Shaping a minibinder against a GyrI-like protein

The target is a GyrI-like domain-containing protein from Balneolaceae, possibly just one domain of it: MEIIQKEAFWITGFEVQATFKQLWNRMPEEWDRLFAKADLIHSRKTDTFMDISFGKNQYGIYTQFIGAAVSGSEGVVPEGMQRIEISAMECLHHQHTGPLEDIADTFGKMYDWAKENDINTGEFKIDEGYTPEKMNPLMSYILKFYLSRVNKIN

The starting binder has 65 residues: MLTEKEVKEKLDEVFKSFAESIDKDKDKFVSDVDKIFDGQEFDDEFESLISVFINALIFKYLINQ

The site is rich in aromatic residues. The binder's third helix runs from the target's Tyr111 and Phe107 past its Trp31 and Tyr130 to its Phe35, while the first two helices lean on target Phe20 and Trp24. Salt bridges reach the target's Lys21, Lys56, Glu101, Asp105 and Lys115. Nothing here is measured in a lab: the structures are predictions, and every effect is judged by computation. Each design is compared with the parent, the best design up to that point, and mutations always refer to the binder.

We begin with Glu47 to Gln, Ile50 to Glu and Val52 to Glu. Glu47 pairs with target Lys56, Ile50 rests on target Phe20 and Tyr62, and Val52 sits among the target's Ile103, Phe107, Lys125 and Asp127. With these mutations, predicted binding appears greatly diminished, and the binder cannot be placed reliably. Putting carboxylates into two largely hydrophobic contacts is the likely cost, since they must shed water to fit.

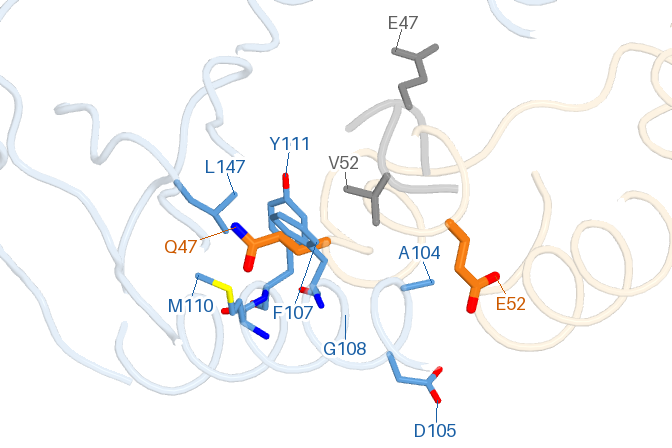
Val52 to Glu and Glu47 to Gln, laid onto the parent's pose near target Phe107 and Tyr111, with old side chains gray, new ones orange and target residues blue. Here and below, any dashes link polar atoms that lie close in one sampled model; the text goes by what most predictions agree on, which may be fewer bonds.

Next is Phe59 to Met, where the ring lies against target Trp31, Phe35 and Tyr130. The predicted affinity stays about where it was. Met reaches the same three aromatics, so a flexible hydrophobic chain seems an adequate substitute here. The parent is unchanged.

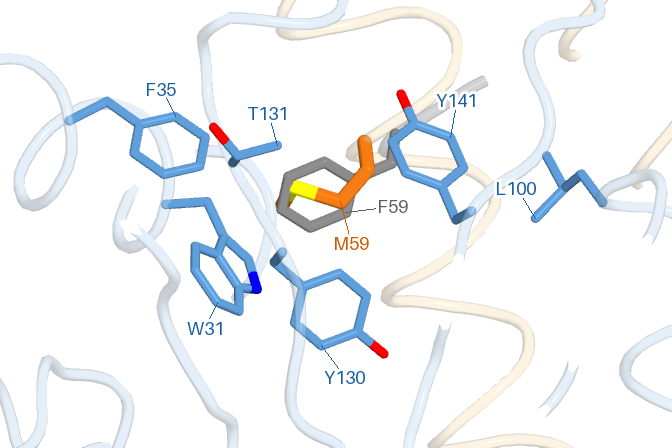
Phe59 to Met, with target Trp31, Phe35 and Tyr130.

Asp34 to Asn, Leu49 to Ile and Ser51 to Met come together. Asp34 forms a salt bridge with target Lys21, Leu49 touches target Phe107 and Tyr111, and Ser51 hydrogen-bonds to target Ser53 and Lys125. This design is predicted to bind better than the parent, and it takes over. Asn34 only grazes the target, but Ile49 adds target Ala104 and Gly108 to its contacts, and Met51 settles against target Phe20 and Tyr62. The extra nonpolar packing plausibly outweighs the lost polar bonds, though no one mutation can be credited.

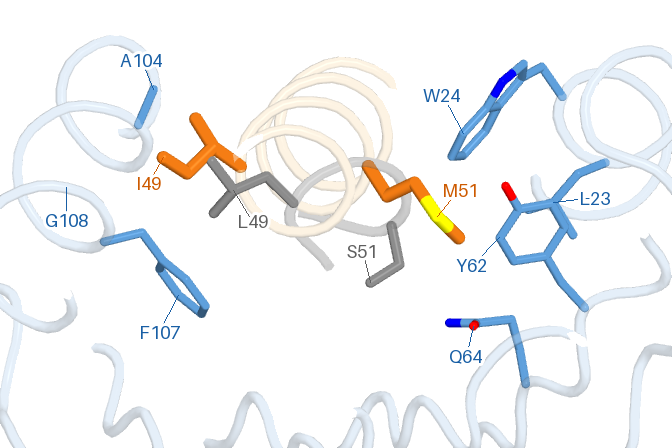
Ser51 to Met and Leu49 to Ile, with target Trp24, Tyr62, Ala104 and Phe107.

Now take Phe37 to Arg, Glu47 to Asp and Lys60 to Arg. In this parent Phe37 has no consistent partner, Glu47 bonds to target Lys56 and Tyr62, and Lys60 touches target Leu100. Binding is expected to fall sharply, and no dependable complex emerges. Two changes are conservative, which casts suspicion on the new charge at 37, but there are no contacts to test that against.

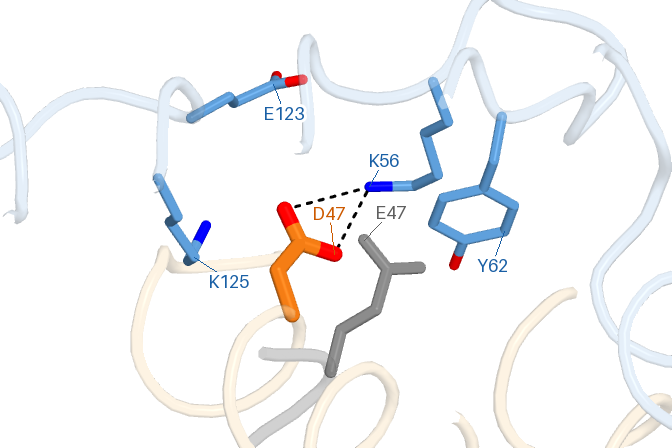
Glu47 to Asp, with target Lys56, Tyr62 and Lys125.

Phe59 to Met returns on the current parent, where the ring touches target Thr131 as well as the three aromatics. In its presence, modelled binding appears diminished, so Phe stays. Met keeps the aromatic contacts and trades target Thr131 for Met135, which does not readily explain the drop.

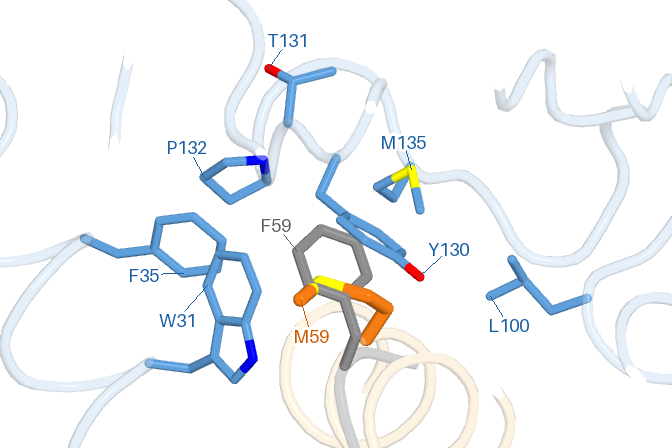
Phe59 to Met, with target Trp31, Tyr130, Thr131 and Met135.

Phe37 to Val shrinks a second-helix side chain that has no regular contact with the target. With this mutation the predicted affinity rises, giving a new parent. Val37 packs against target Trp24, and the binder's Leu11 and Phe15 now reach that indole too. Removing bulk probably lets the first two helices close around it.

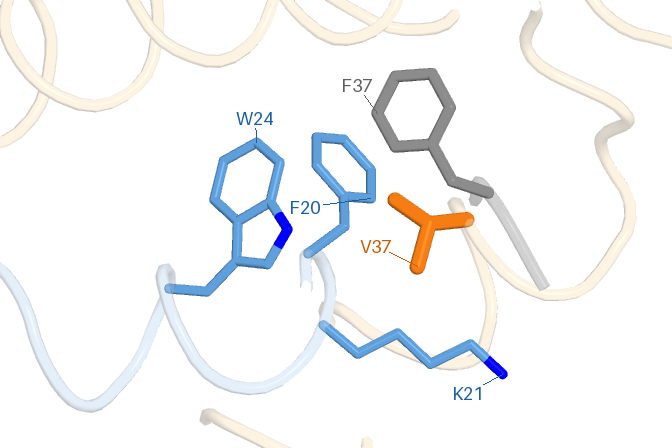
Phe37 to Val, with target Phe20, Lys21 and Trp24.

The next design combines Leu11 to Ser, Phe42 to Tyr and Ile63 to Leu. Leu11 touches target Trp24, Phe42 touches target Phe20, and Ile63 meets target Trp31, Phe35 and Pro132. Its predicted binding is much worse than the parent's, and its placement is uncertain. Making two hydrophobic positions more polar may loosen the interface or the binder's own core, but the three effects cannot be separated.

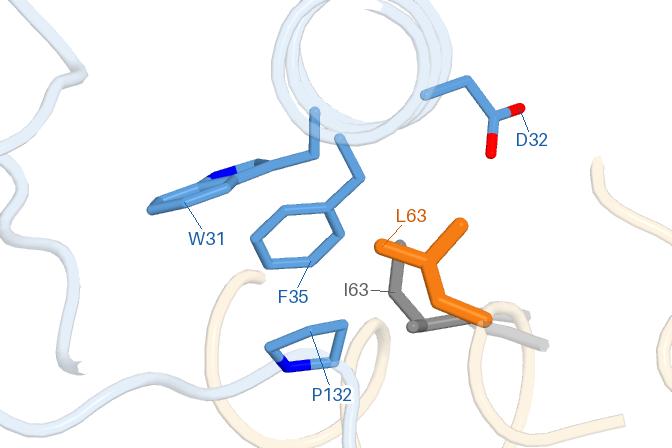
Ile63 to Leu, with target Trp31, Phe35 and Pro132.

Lys8 to Ser, Glu45 to Leu and Asn55 to Glu alter three polar positions. Lys8 pairs with target Asp105, Glu45 lies on target Tyr111 and pairs with target Lys115, and Asn55 hydrogen-bonds to the target's Trp31, Asp51, Asp127 and Tyr130. Binding is expected to fall steeply, with no trustworthy arrangement of the two chains. Besides removing two salt bridges, the design would put a carboxylate beside two target aspartates, where repulsion is likely.

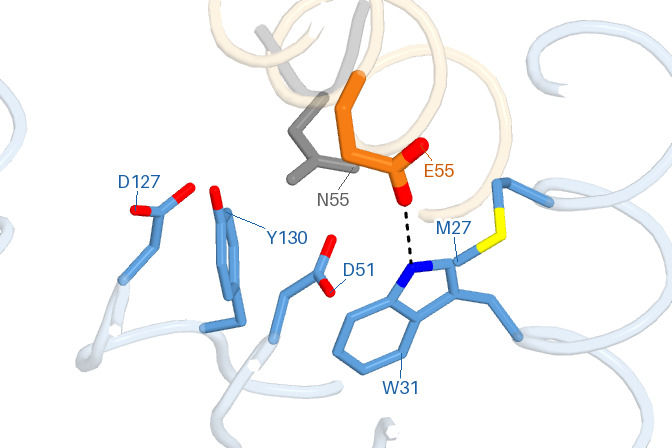
Asn55 to Glu, with target Trp31, Asp51, Asp127 and Tyr130.

Glu45 to Asp shortens the side chain that touches target Tyr111, pairs with target Lys115 and lies near the like-charged target Asp112. Predicted binding appears essentially unaffected, and the parent stands. Asp45 keeps only the tyrosine contact. Perhaps the lost attraction and the lost repulsion cancel, or neither mattered much.

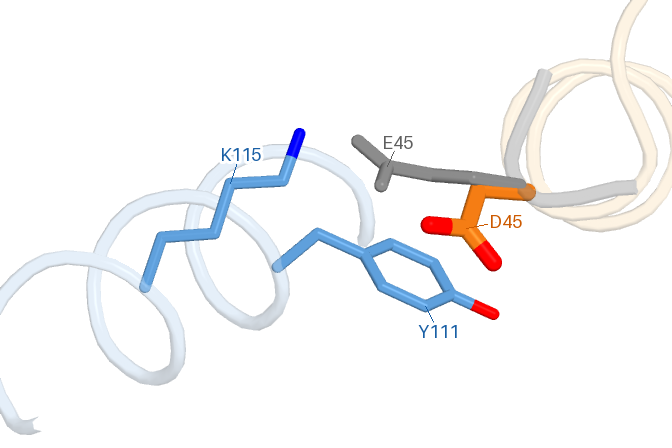
Glu45 to Asp, with target Tyr111 and Lys115.

Then come Leu11 to Ile, Asp44 to Gln and Val52 to Trp. Leu11 rests on target Trp24, Asp44 pairs with target Lys56, and Val52 fits among target Ile103, Ala104, Phe107 and Phe145. With these, the computed affinity falls a long way. Trp52 keeps target Phe107 but otherwise meets the target's charged Asp51, Lys125 and Asp127. Gln44 gives up the salt bridge for a contact with target Glu123, and binder positions 11, 15 and 37 all leave target Trp24. An indole may be too big for the valine's niche, though the other mutations could contribute.

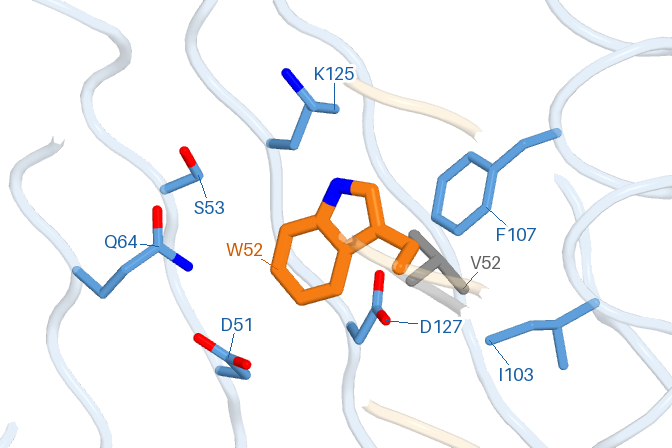
Val52 to Trp, with target Asp51, Phe107, Lys125 and Asp127.

Asn55 to Ser tests by itself the amide that bonds to target Trp31, Asp51, Asp127 and Tyr130. The design is predicted to bind far worse than the parent. Ser55 hardly reaches these partners, and several binder contacts with target Trp24 also vanish. Asn seems to have the right length and to both donate and accept hydrogen bonds as needed, whereas Ser is too short and the earlier Glu could not donate to the aspartates.

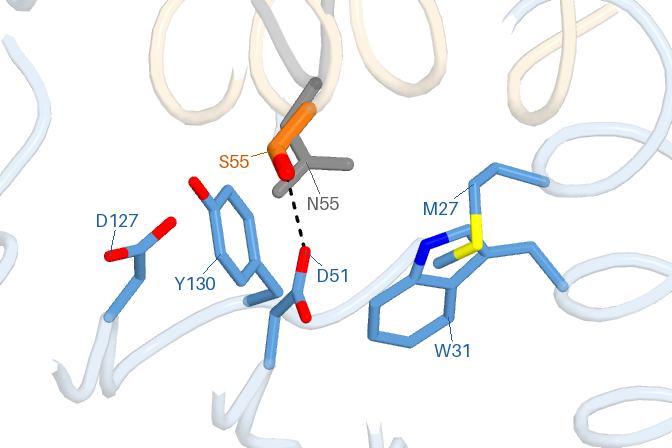
Asn55 to Ser, with target Trp31, Asp51, Asp127 and Tyr130.

Gly39 to Leu, Glu47 to Tyr and Phe53 to His follow. Gly39 makes no lasting contact, Glu47 touches target Phe20 and bonds to target Lys56 and Tyr62, and Phe53 lies on target Ala104. Binding is expected to rise, and this becomes the parent. Tyr47 keeps only the Phe20 contact, His53 stays on the alanine, and Leu39 remains clear of the target. The binder's Phe29 and Val30 replace its Leu11 and Val37 on target Trp24. Aromatic packing or a steadier second helix might explain the gain. Either way, the salt bridge from position 47 is dispensable here, so its loss is a doubtful explanation for the earlier Gln and Asp results.

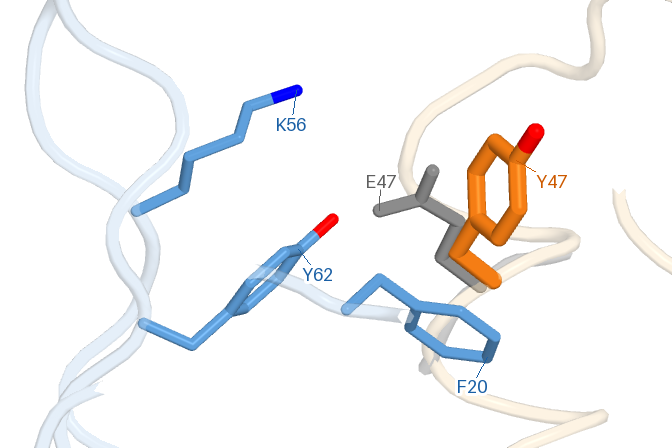
Glu47 to Tyr, with target Phe20, Lys56 and Tyr62.

Consider Asp44 to Glu, Glu45 to Gln and Met51 to Ser. The two acids pair with target Lys56 and Lys115 respectively, and Met51 now lies against target Phe20, Leu23 and Trp24. In the presence of these mutations, predicted binding appears diminished. Glu44 keeps its salt bridge, Gln45 retains only target Tyr111, and Ser51 makes just glancing contacts. Since Asp45 lost the same bridge at no evident cost, the missing methionine packing is the likelier cause.

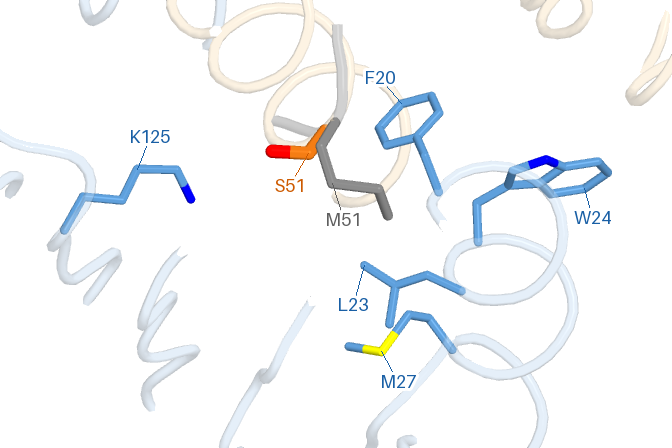
Met51 to Ser, with target Phe20, Leu23 and Trp24.

Phe59 to Met is tried again, with the ring now touching target Trp31, Phe35, Leu100 and Tyr130. The modelled affinity stays roughly level, and Phe is kept. Met holds the three aromatics but loses the leucine. Across three parents, then, it fills much the same space without ever improving the prediction.

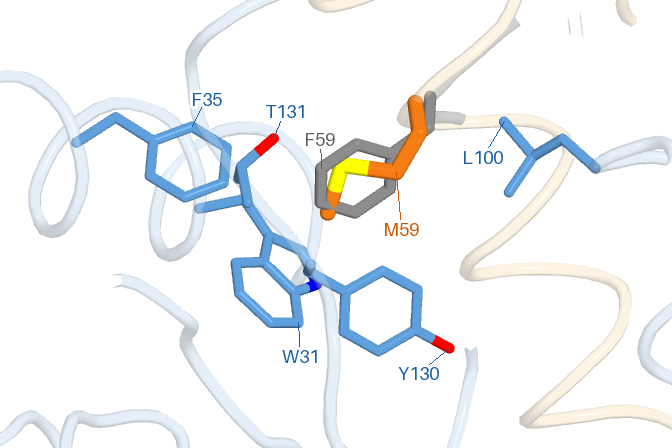
Phe59 to Met, with target Trp31, Phe35, Leu100 and Tyr130.

Another design carries Phe15 to Tyr, Tyr47 to Phe and Ile49 to Glu. Phe15 sits on target Trp24, Tyr47 on target Phe20, and Ile49 on target Phe107, Gly108 and Tyr111. It is predicted to bind worse than the parent. Phe47 gains target Leu23 and Tyr62, but Tyr15 only brushes the tryptophan, and Glu49 leaves both aromatic rings and approaches target Asp105. Lost packing and like-charge repulsion could both count against it.

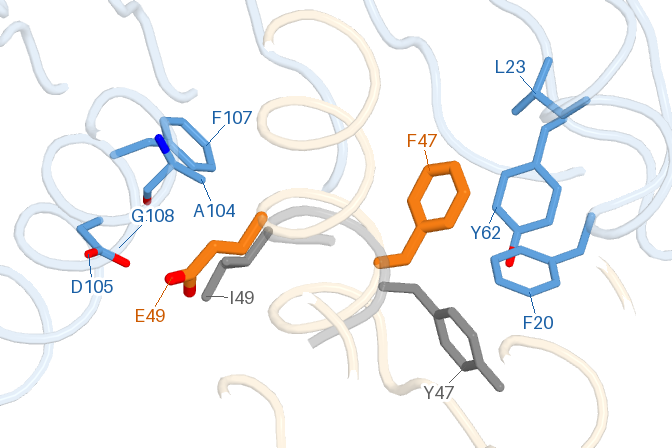
Ile49 to Glu and Tyr47 to Phe, with target Phe20, Tyr62, Asp105 and Phe107.

Phe15 to Tyr alone adds just a hydroxyl to the ring touching target Trp24. Binding is expected to fall. Tyr15 again scarcely meets the indole, and the binder's Asn34 loses its hydrogen bond to it. The hydroxyl seems poorly accommodated, and this mutation may account for some or all of the previous design's loss.

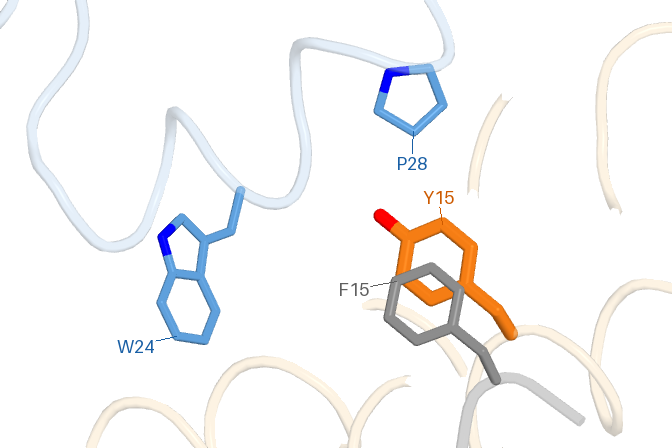
Phe15 to Tyr, with target Trp24 and Pro28.

Lys8 to Ile, Lys60 to Arg and Asn64 to Ser act near both ends of the binder. Lys8 pairs with target Asp105, Lys60 touches target Met135, and Asn64 hydrogen-bonds to the backbone of target Pro132. With these mutations, predicted binding appears diminished. Ile8 merely grazes target Ala104, Arg60 adds target Pro137, and Ser64 bonds to target Asp32 instead. The lost salt bridge is a plausible cause, but it is never tested alone.

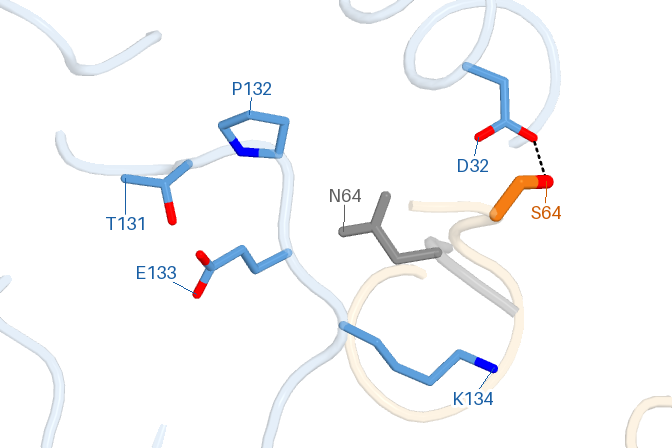
Asn64 to Ser, with target Asp32 and Pro132.

The best design overall carries Asp34 to Asn, Phe37 to Val, Gly39 to Leu, Glu47 to Tyr, Leu49 to Ile, Ser51 to Met and Phe53 to His. It is predicted to bind far better than the start, with a confidently modelled interface: MLTEKEVKEKLDEVFKSFAESIDKDKDKFVSDVNKIVDLQEFDDEFYSIIMVHINALIFKYLINQ

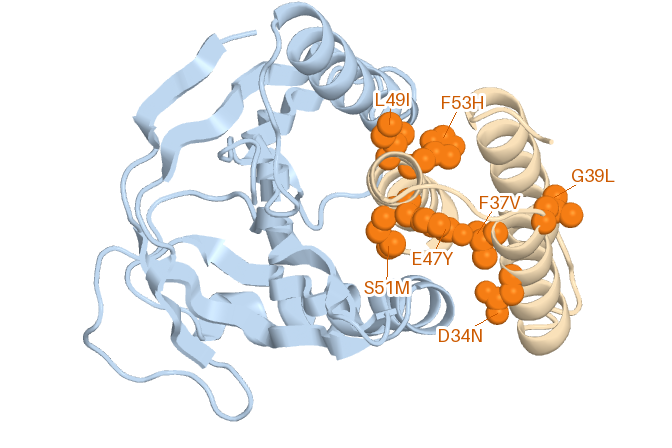
The final complex, with the target pale blue, the binder pale orange and side chains that differ from the start as orange spheres.

For this target, the predictions favor a largely hydrophobic third helix with one well-placed polar residue, Asn55, bonding to target Trp31, Asp51 and Tyr130. Around it they favor Phe59 among the target's aromatics and, on evidence from combined mutations, a compact Val52 and a branched Ile49 against target Phe107, with Met51 and Tyr47 on target Phe20. Near target Trp24 they prefer Phe over Tyr at binder position 15, and Val over Phe at 37. The salt bridges from binder positions 45 and 47 look optional, while that from Lys8 may be worth keeping. They argue against shortening Asn55 and, more tentatively, against bulk at 52 and acids at 49, 50, 52 or 55, where the target offers mostly nonpolar surface or carboxylates of its own.